# Side-chain requirements of a minibinder against a streptococcal PfkB kinase

A binder at this site on the PfkB family carbohydrate kinase from Streptococcus faced a mixed chemical problem: a valine-rich strand offered backbone hydrogen bonds, while aromatic rings and charged lysines lay nearby. All structures and binding outcomes below were computed, and none was checked by experiment.

Target sequence: MSKIVVVGSISMDLVMRTKRIPEGGETIFGDSFNIVPGGKGANQAVAIGRLSSVEDNIYIFGNVGEDIFSADLLSNLQNNDISTAYVGTVPQSTGVAQITLYGGDNRIIYYPGANREFN

Starting binder: GGPAMILSFDDDEPVPPGDDDDSDLDYDATVNIDEDGTVRVRFKRSNISDARLRRLVARLVRRYFPNEF

Backbone model:
Amino acid sequence: MSKIVVVGSISMDLVMRTKRIPEGGETIFGDSFNIVPGGKGANQAVAIGRLSSVEDNIYIFGNVGEDIFSADLLSNLQNNDISTAYVGTVPQSTGVAQITLYGGDNRIIYYPGANREFN
Amino acid sequence: GGPAMILSFDDDEPVPPGDDDDSDLDYDATVNIDEDGTVRVRFKRSNISDARLRRLVARLVRRYFPNEF
């Protein structure tokens, strides 16, 4: 029986699939759009939970904001049997990764938000 | 993206006390760094308070990820 604490980011991935990147000032249509829980800390905690004994106590240590993303992110962690007891809620926006997938490639714009608030 | 750190606190047998100086804490942990930059720290003790855990996390984040969060 072990206590495992994953320290890291908790964020929402905003994933747009396109055929190409638009030029400046251009509007193009995306092929799909998905909103997916992410963050390297959160993803590692979920992965550890899937590989660990059911007797292990898995915690994530991190921060979320006070917005619609934070509730979904906390529920996702809890539904994966990860304790959110060490997750702070801070007056910053929840971290977001804007991900564009095109032609087998990607572009990522990351806004760390609440993830900067480690203390 | 972003950094990740994994702290493991196991219910191992107690480590015999060192009595030759006050630096016996050096043997409480092992550190491994994965190819993707994830820092793994394994502690042989499981009894850590919330306040001490928070201080430990802050110190380790400053040491291994000073500009990463």

The binder's first strand paired with the target strand from Lys3 to Val7, and its second helix lay against target Phe61 and Tyr86. Each variant was compared with the parent sequence, meaning the best design up to that point.

## The paired strand and the helix at target Tyr86

I6E+L7F+F9V altered the first strand, where Ile6 had touched target Ile48, and Leu7 and Phe9 had paired with target Val5 and Lys3. The variant was predicted to bind far worse. No reliable complex emerged, possibly because a charge replaced a nonpolar contact while its neighbours changed size.

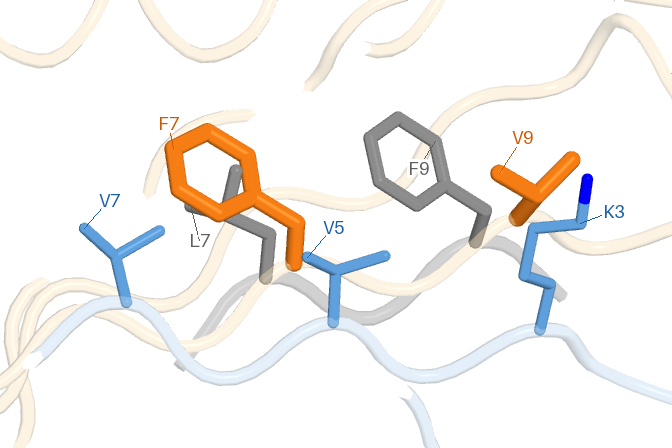
F9V and L7F near target Lys3, Val5 and Val7, with old side chains gray, new ones orange and target residues blue. Only one of the repeated predictions is pictured each time, with dashes for its possible hydrogen bonds; the discussion ignores those that don't recur across predictions.

G1W+F9S+D50F replaced Gly1, Phe9 and Asp50, which had contacted target Ser9, Lys3 and Val5, and Tyr86, respectively. It was far less likely to bind, by the model. Its placement was uncertain, and the loss of either the Phe9 ring or the Asp50 hydrogen bond may have contributed.

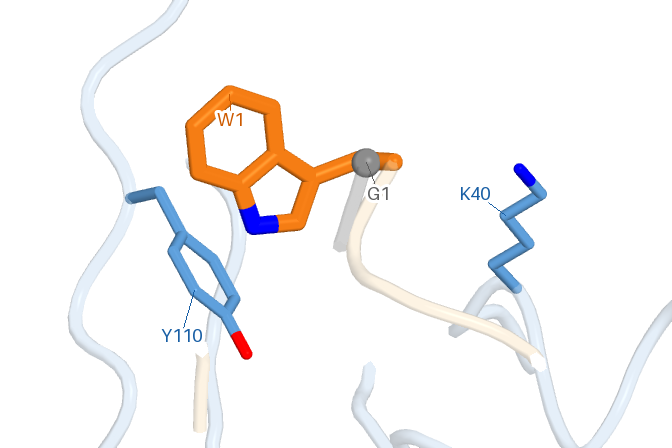
G1W with target Lys40 and Tyr110.

D50N+L53Y changed two helix residues that had rested against target Tyr86. The pair was expected to reduce affinity sharply. No dependable binding mode was found; the lost charge or the larger, more polar tyrosine may have disturbed the fit.

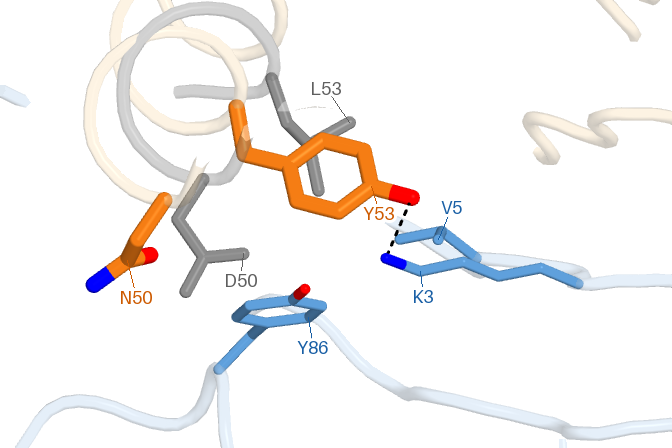
L53Y and D50N with target Lys3, Val5 and Tyr86.

A4I+I48V+L53F replaced binder Ala4, Ile48 and Leu53, which had respectively touched target Lys40, grazed Lys3 and met Tyr86. This variant was predicted to bind worse. Ile4 additionally reached target Gln44, and Phe53 reached Val5 and Phe61, but binder Asp36 lost its salt bridge to Lys40 and Asp50 its packing against Tyr86. The added bulk may have shifted the binder.

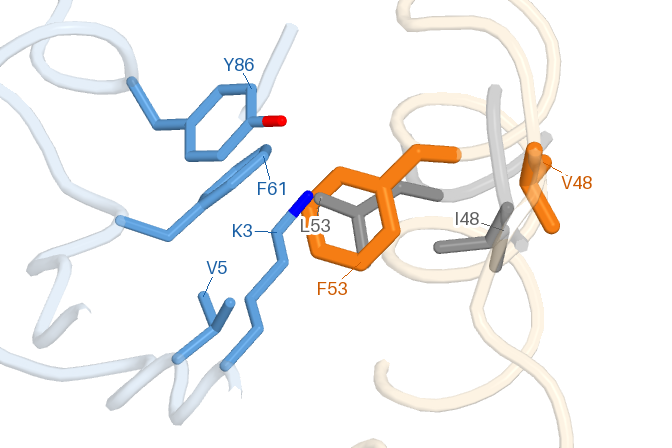
L53F and I48V with target Lys3, Val5, Phe61 and Tyr86.

## Along the target strand from Ser2 to Val7

M5L+D26E exchanged Met5, which had paired with and leaned against target Val7, and Asp26, which had no lasting target contact. Predicted affinity was essentially unchanged. Leu5 kept both interactions, suggesting that another aliphatic side chain could stand in for methionine.

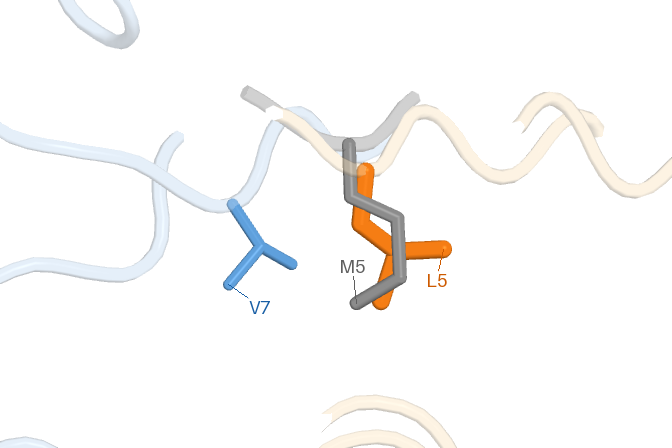
M5L beside target Val7.

S8W+F9W+D10Y placed large aromatics where Ser8 had brushed target Lys3 and Ile4, Phe9 had covered Lys3 and Val5, and Asp10 had hydrogen-bonded to Ser2. By the model, binding became far less likely. Trp8 bonded to Ser2 and touched Ile4, Trp9 kept the old contacts, and Tyr10 disengaged. These contacts did not explain so large a decline.

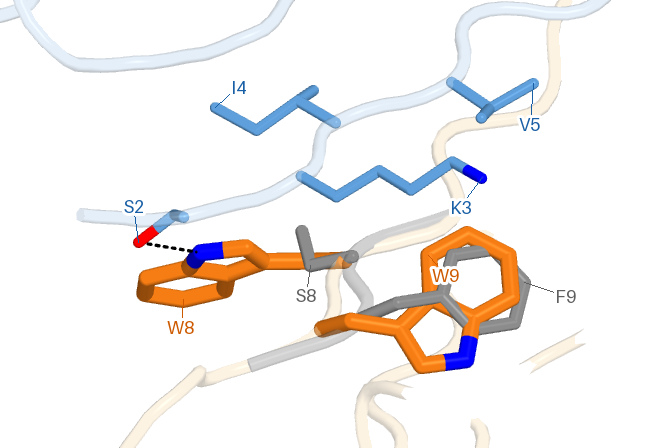
F9W and S8W with target Ser2, Lys3, Ile4 and Val5.

M5I+D10E changed Met5, opposite target Val7, and Asp10, the partner of target Ser2. It was expected to enhance affinity and became the parent sequence. Ile5 retained the Val7 contacts, while Glu10 had no stable partner. Binder Leu7 gained packing with target Val5, and Leu53 with Phe61; a Gly2 backbone bond to target Lys40 appeared as the Gly1 bond to Ser9 vanished. Beta-branched isoleucine may have steadied the strand, although neither substitution was tested alone.

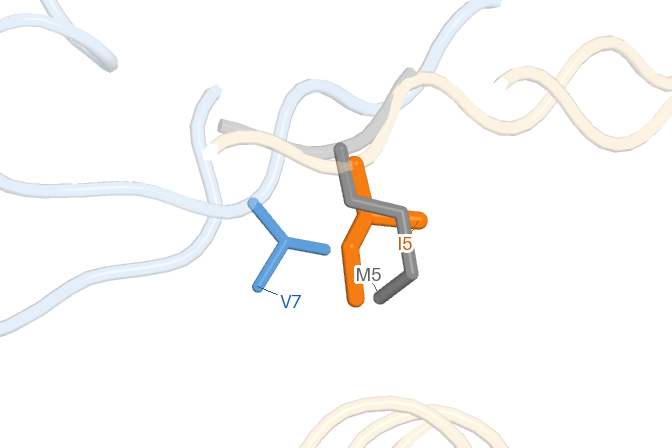
M5I beside target Val7.

G1D+F9W replaced Gly1, now just grazing target Lys40, and Phe9, which lay on Lys3. The variant was predicted to bind worse. Asp1 formed a salt bridge with Lys40 and Trp9 reached target Val5, so the contacts offered no clear cause.

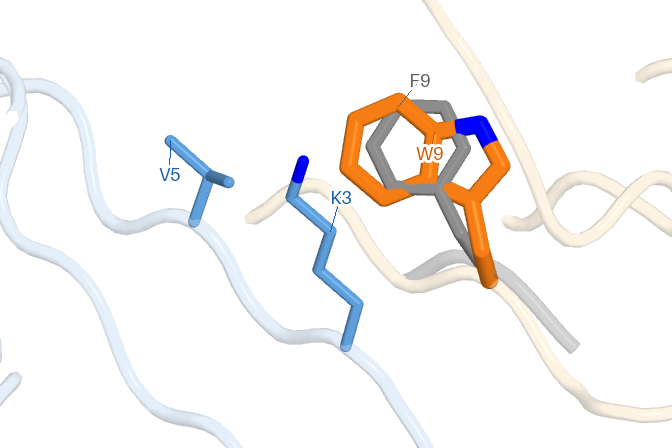
F9W with target Lys3 and Val5.

## The nonpolar surface around target Val5 and Phe61

L7A+I48T shortened Leu7, which had packed against target Val5, and replaced binder Ile48 at the edge of target Lys3. A large reduction in affinity was expected. Ala7 kept the backbone bond but lost the packing, and binder Arg54 moved from target Phe61 to Tyr86. Strand pairing probably needed side-chain support.

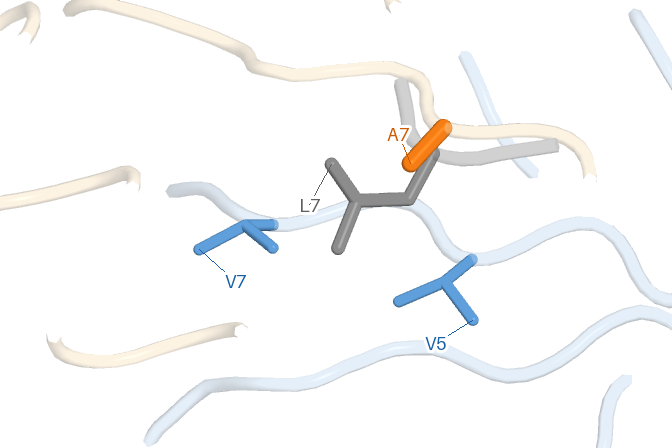
L7A with target Val5 and Val7.

L7A+R54I+V57A combined that truncation opposite target Val5 with substitutions at Arg54, which had touched target Phe61, and Val57, which had touched Val7, Phe61 and Phe118. It was predicted to bind much worse. No convincing complex formed, plausibly because both strand and helix gave up nonpolar bulk.

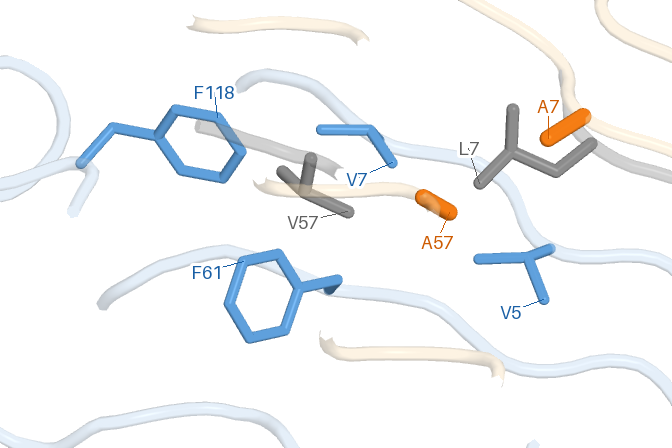
L7A and V57A with target Val5, Val7, Phe61 and Phe118.

F9H+R54I altered Phe9, on target Lys3, and Arg54, on target Phe61. This variant was far less likely to bind, by the model, and could not be placed reliably. Histidine may have been too polar, or isoleucine too short to replace arginine against the ring.

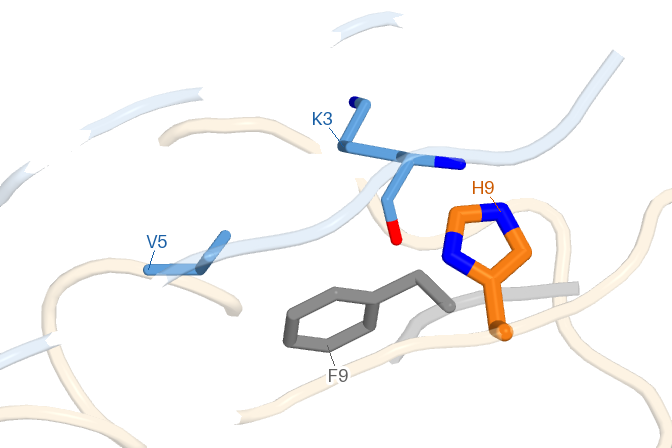
F9H with target Lys3 and Val5.

L7I+P66S exchanged Leu7, against target Val5, and Pro66, in slight contact with Asn119. It was expected to reduce affinity. Ile7 kept the Val5 contacts and Ser66 made none that lasted, while binder Gly2 lost its bond to target Lys40 and Phe69 its contact with Gly8. Altered branching or a looser loop could have been responsible.

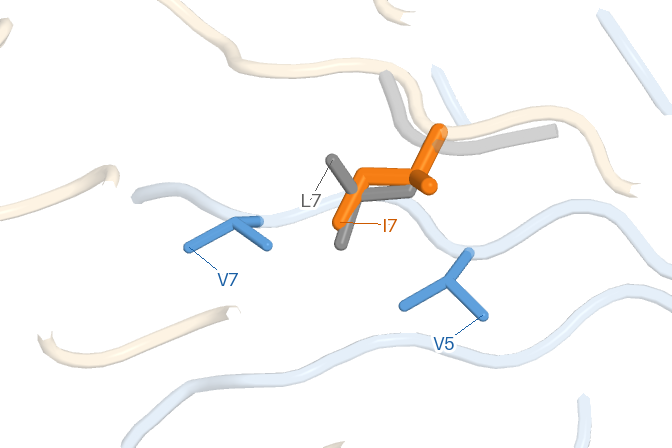
L7I with target Val5 and Val7.

## The flanks at target Phe118 and Lys40

V61I+F69L changed two residues that had lain against target Phe118, with Phe69 also touching Gly8. The variant was predicted to bind about as well as the parent sequence, which was retained. Ile61 stayed on Phe118, whereas Leu69 merely brushed target Asn119. A new contact between binder Pro3 and Phe118 may have offset the missing ring.

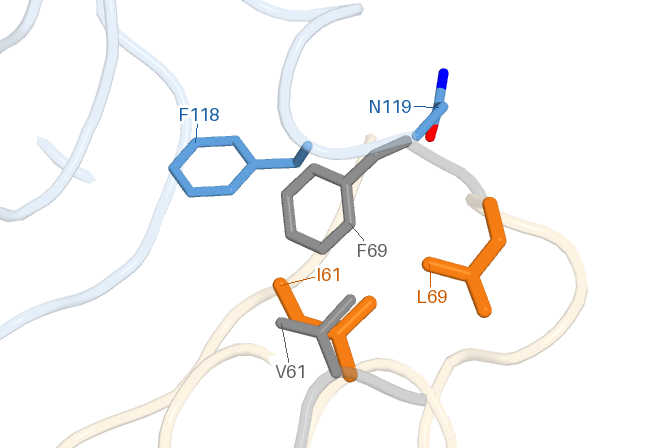
F69L and V61I with target Phe118 and Asn119, the old binder superimposed on the new pose.

D36S+I48H replaced Asp36, salt-bridged to target Lys40, and binder Ile48, which had skimmed Lys3. It was predicted to bind far worse. Ser36 made a backbone hydrogen bond to Lys40, binder Thr38 bonded to target Gln44, and His48 found no steady partner. The lost charge or the lost hydrophobic loop residue may have mattered.

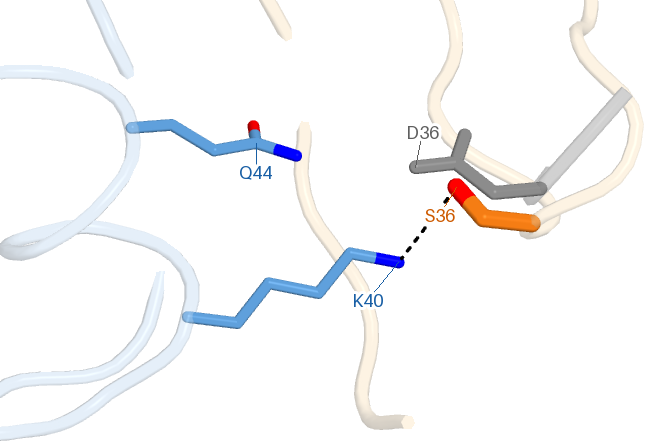
D36S with target Lys40 and Gln44.

G1S+A4V+V61L modestly enlarged Gly1 and Ala4, both at target Lys40, and Val61, on Phe118. This variant was more likely to bind, by the model, and became the parent sequence. All three positions kept their partners, and binder Ile6 gained target Gln44, although the Gly2 and Asp36 links to Lys40 and the Phe69 contact with Gly8 were lost. Valine's preference for strands and leucine's for helices offered a possible explanation.

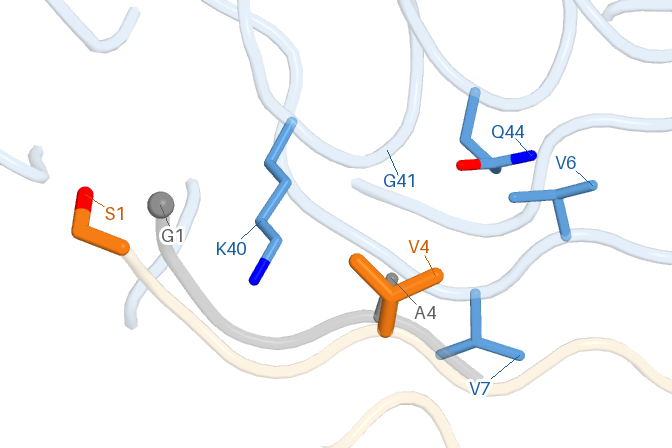
A4V and G1S with target Val6, Val7, Lys40, Gly41 and Gln44.

## Both faces of the strand and the adjoining helix

L7M+L53A+L61P replaced leucines that had contacted target Val5, Phe61 and Tyr86, and Phe118, respectively. It was expected to reduce affinity greatly. No trustworthy pose resulted; proline may have disrupted the helix while alanine removed packing.

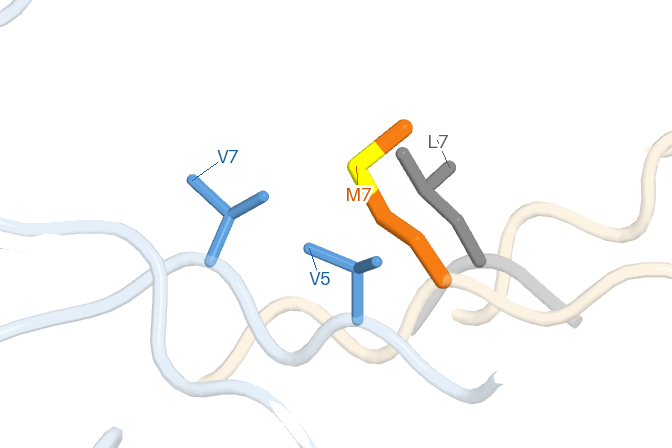
L7M with target Val5 and Val7, the variant superimposed on the earlier design's pose.

I5L+I6F altered Ile5, on target Val7, and Ile6, against target Gln44 and Ile48. The variant was predicted to bind much worse. Leu5 held its contacts, while Phe6 traded Gln44 for target Ile4 and Val6, and binder Asn47 lost a hydrogen bond to Lys3. Since Leu5 had earlier been tolerated in place of methionine, the bulky ring was a plausible cause, though losing Ile5 may also have counted.

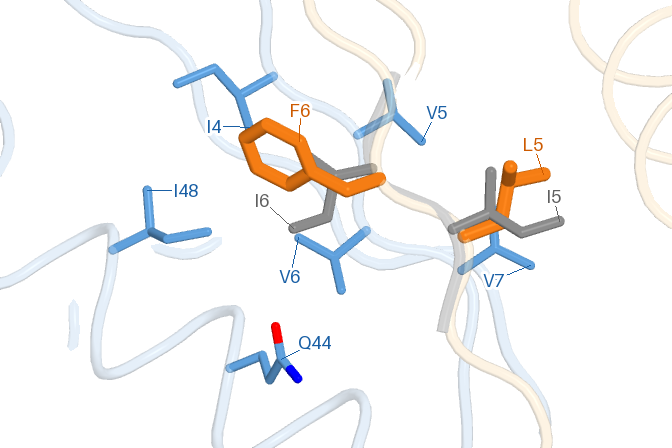
I6F and I5L with target Ile4 through Val7, Gln44 and Ile48.

S8E+R63K+N67D changed Ser8, lightly touching target Lys3 and Ile4, and two residues without persistent target contacts. Expected affinity stayed about the same, and the variant was not carried forward. Glu8 only grazed target Ser2, Lys3 and Ile4, and Lys63 and Asp67 remained unengaged, consistent with peripheral roles.

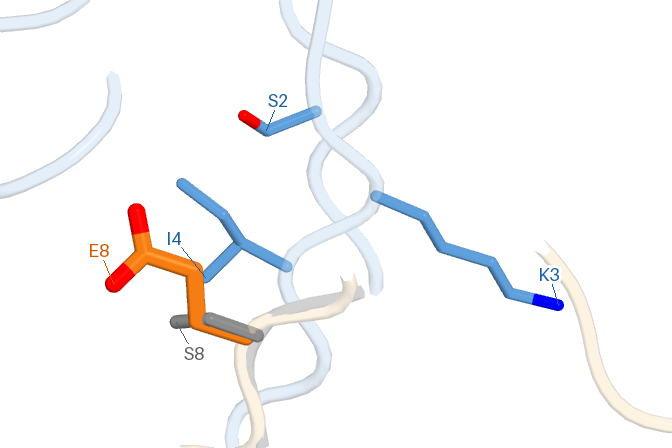
S8E with target Ser2, Lys3 and Ile4.

## The interface as a whole

The best design carried G1S+A4V+M5I+D10E+V61L. Its interface was modelled with confidence, and it was predicted to bind better than the starting binder.

Final sequence: SGPVIILSFEDDEPVPPGDDDDSDLDYDATVNIDEDGTVRVRFKRSNISDARLRRLVARLLRRYFPNEF

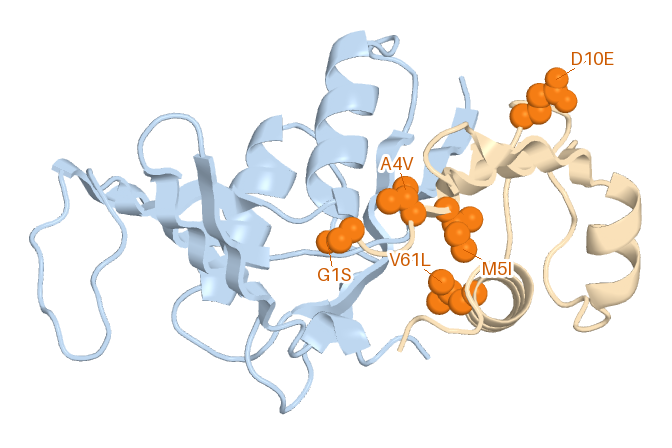
The final complex, with the target pale blue, the binder pale orange and side chains that differ from the start as orange spheres.

The predictions favored a binder strand paired through positions 5, 7 and 9 with target Val7, Val5 and Lys3. Its preferred side chains were nonpolar: beta-branched Val4, Ile5 and Ile6, then Leu7 and Phe9. On the binder helix, they favored keeping Asp50 hydrogen-bonded to target Tyr86, long Arg54 against Phe61, and aliphatic residues at 53, 57 and 61 over the target's aromatic rings.

Because substitutions always came in groups, the cautions for single positions remained inferences. The predictions disfavored variants that enlarged strand residues to bulky aromatics, put small or polar residues at nonpolar contacts, or introduced proline into the helix. Every variant that replaced binder Leu7, Phe9, Ile48 or Leu53 fared worse, and extra contacts alone did not ensure better predicted binding.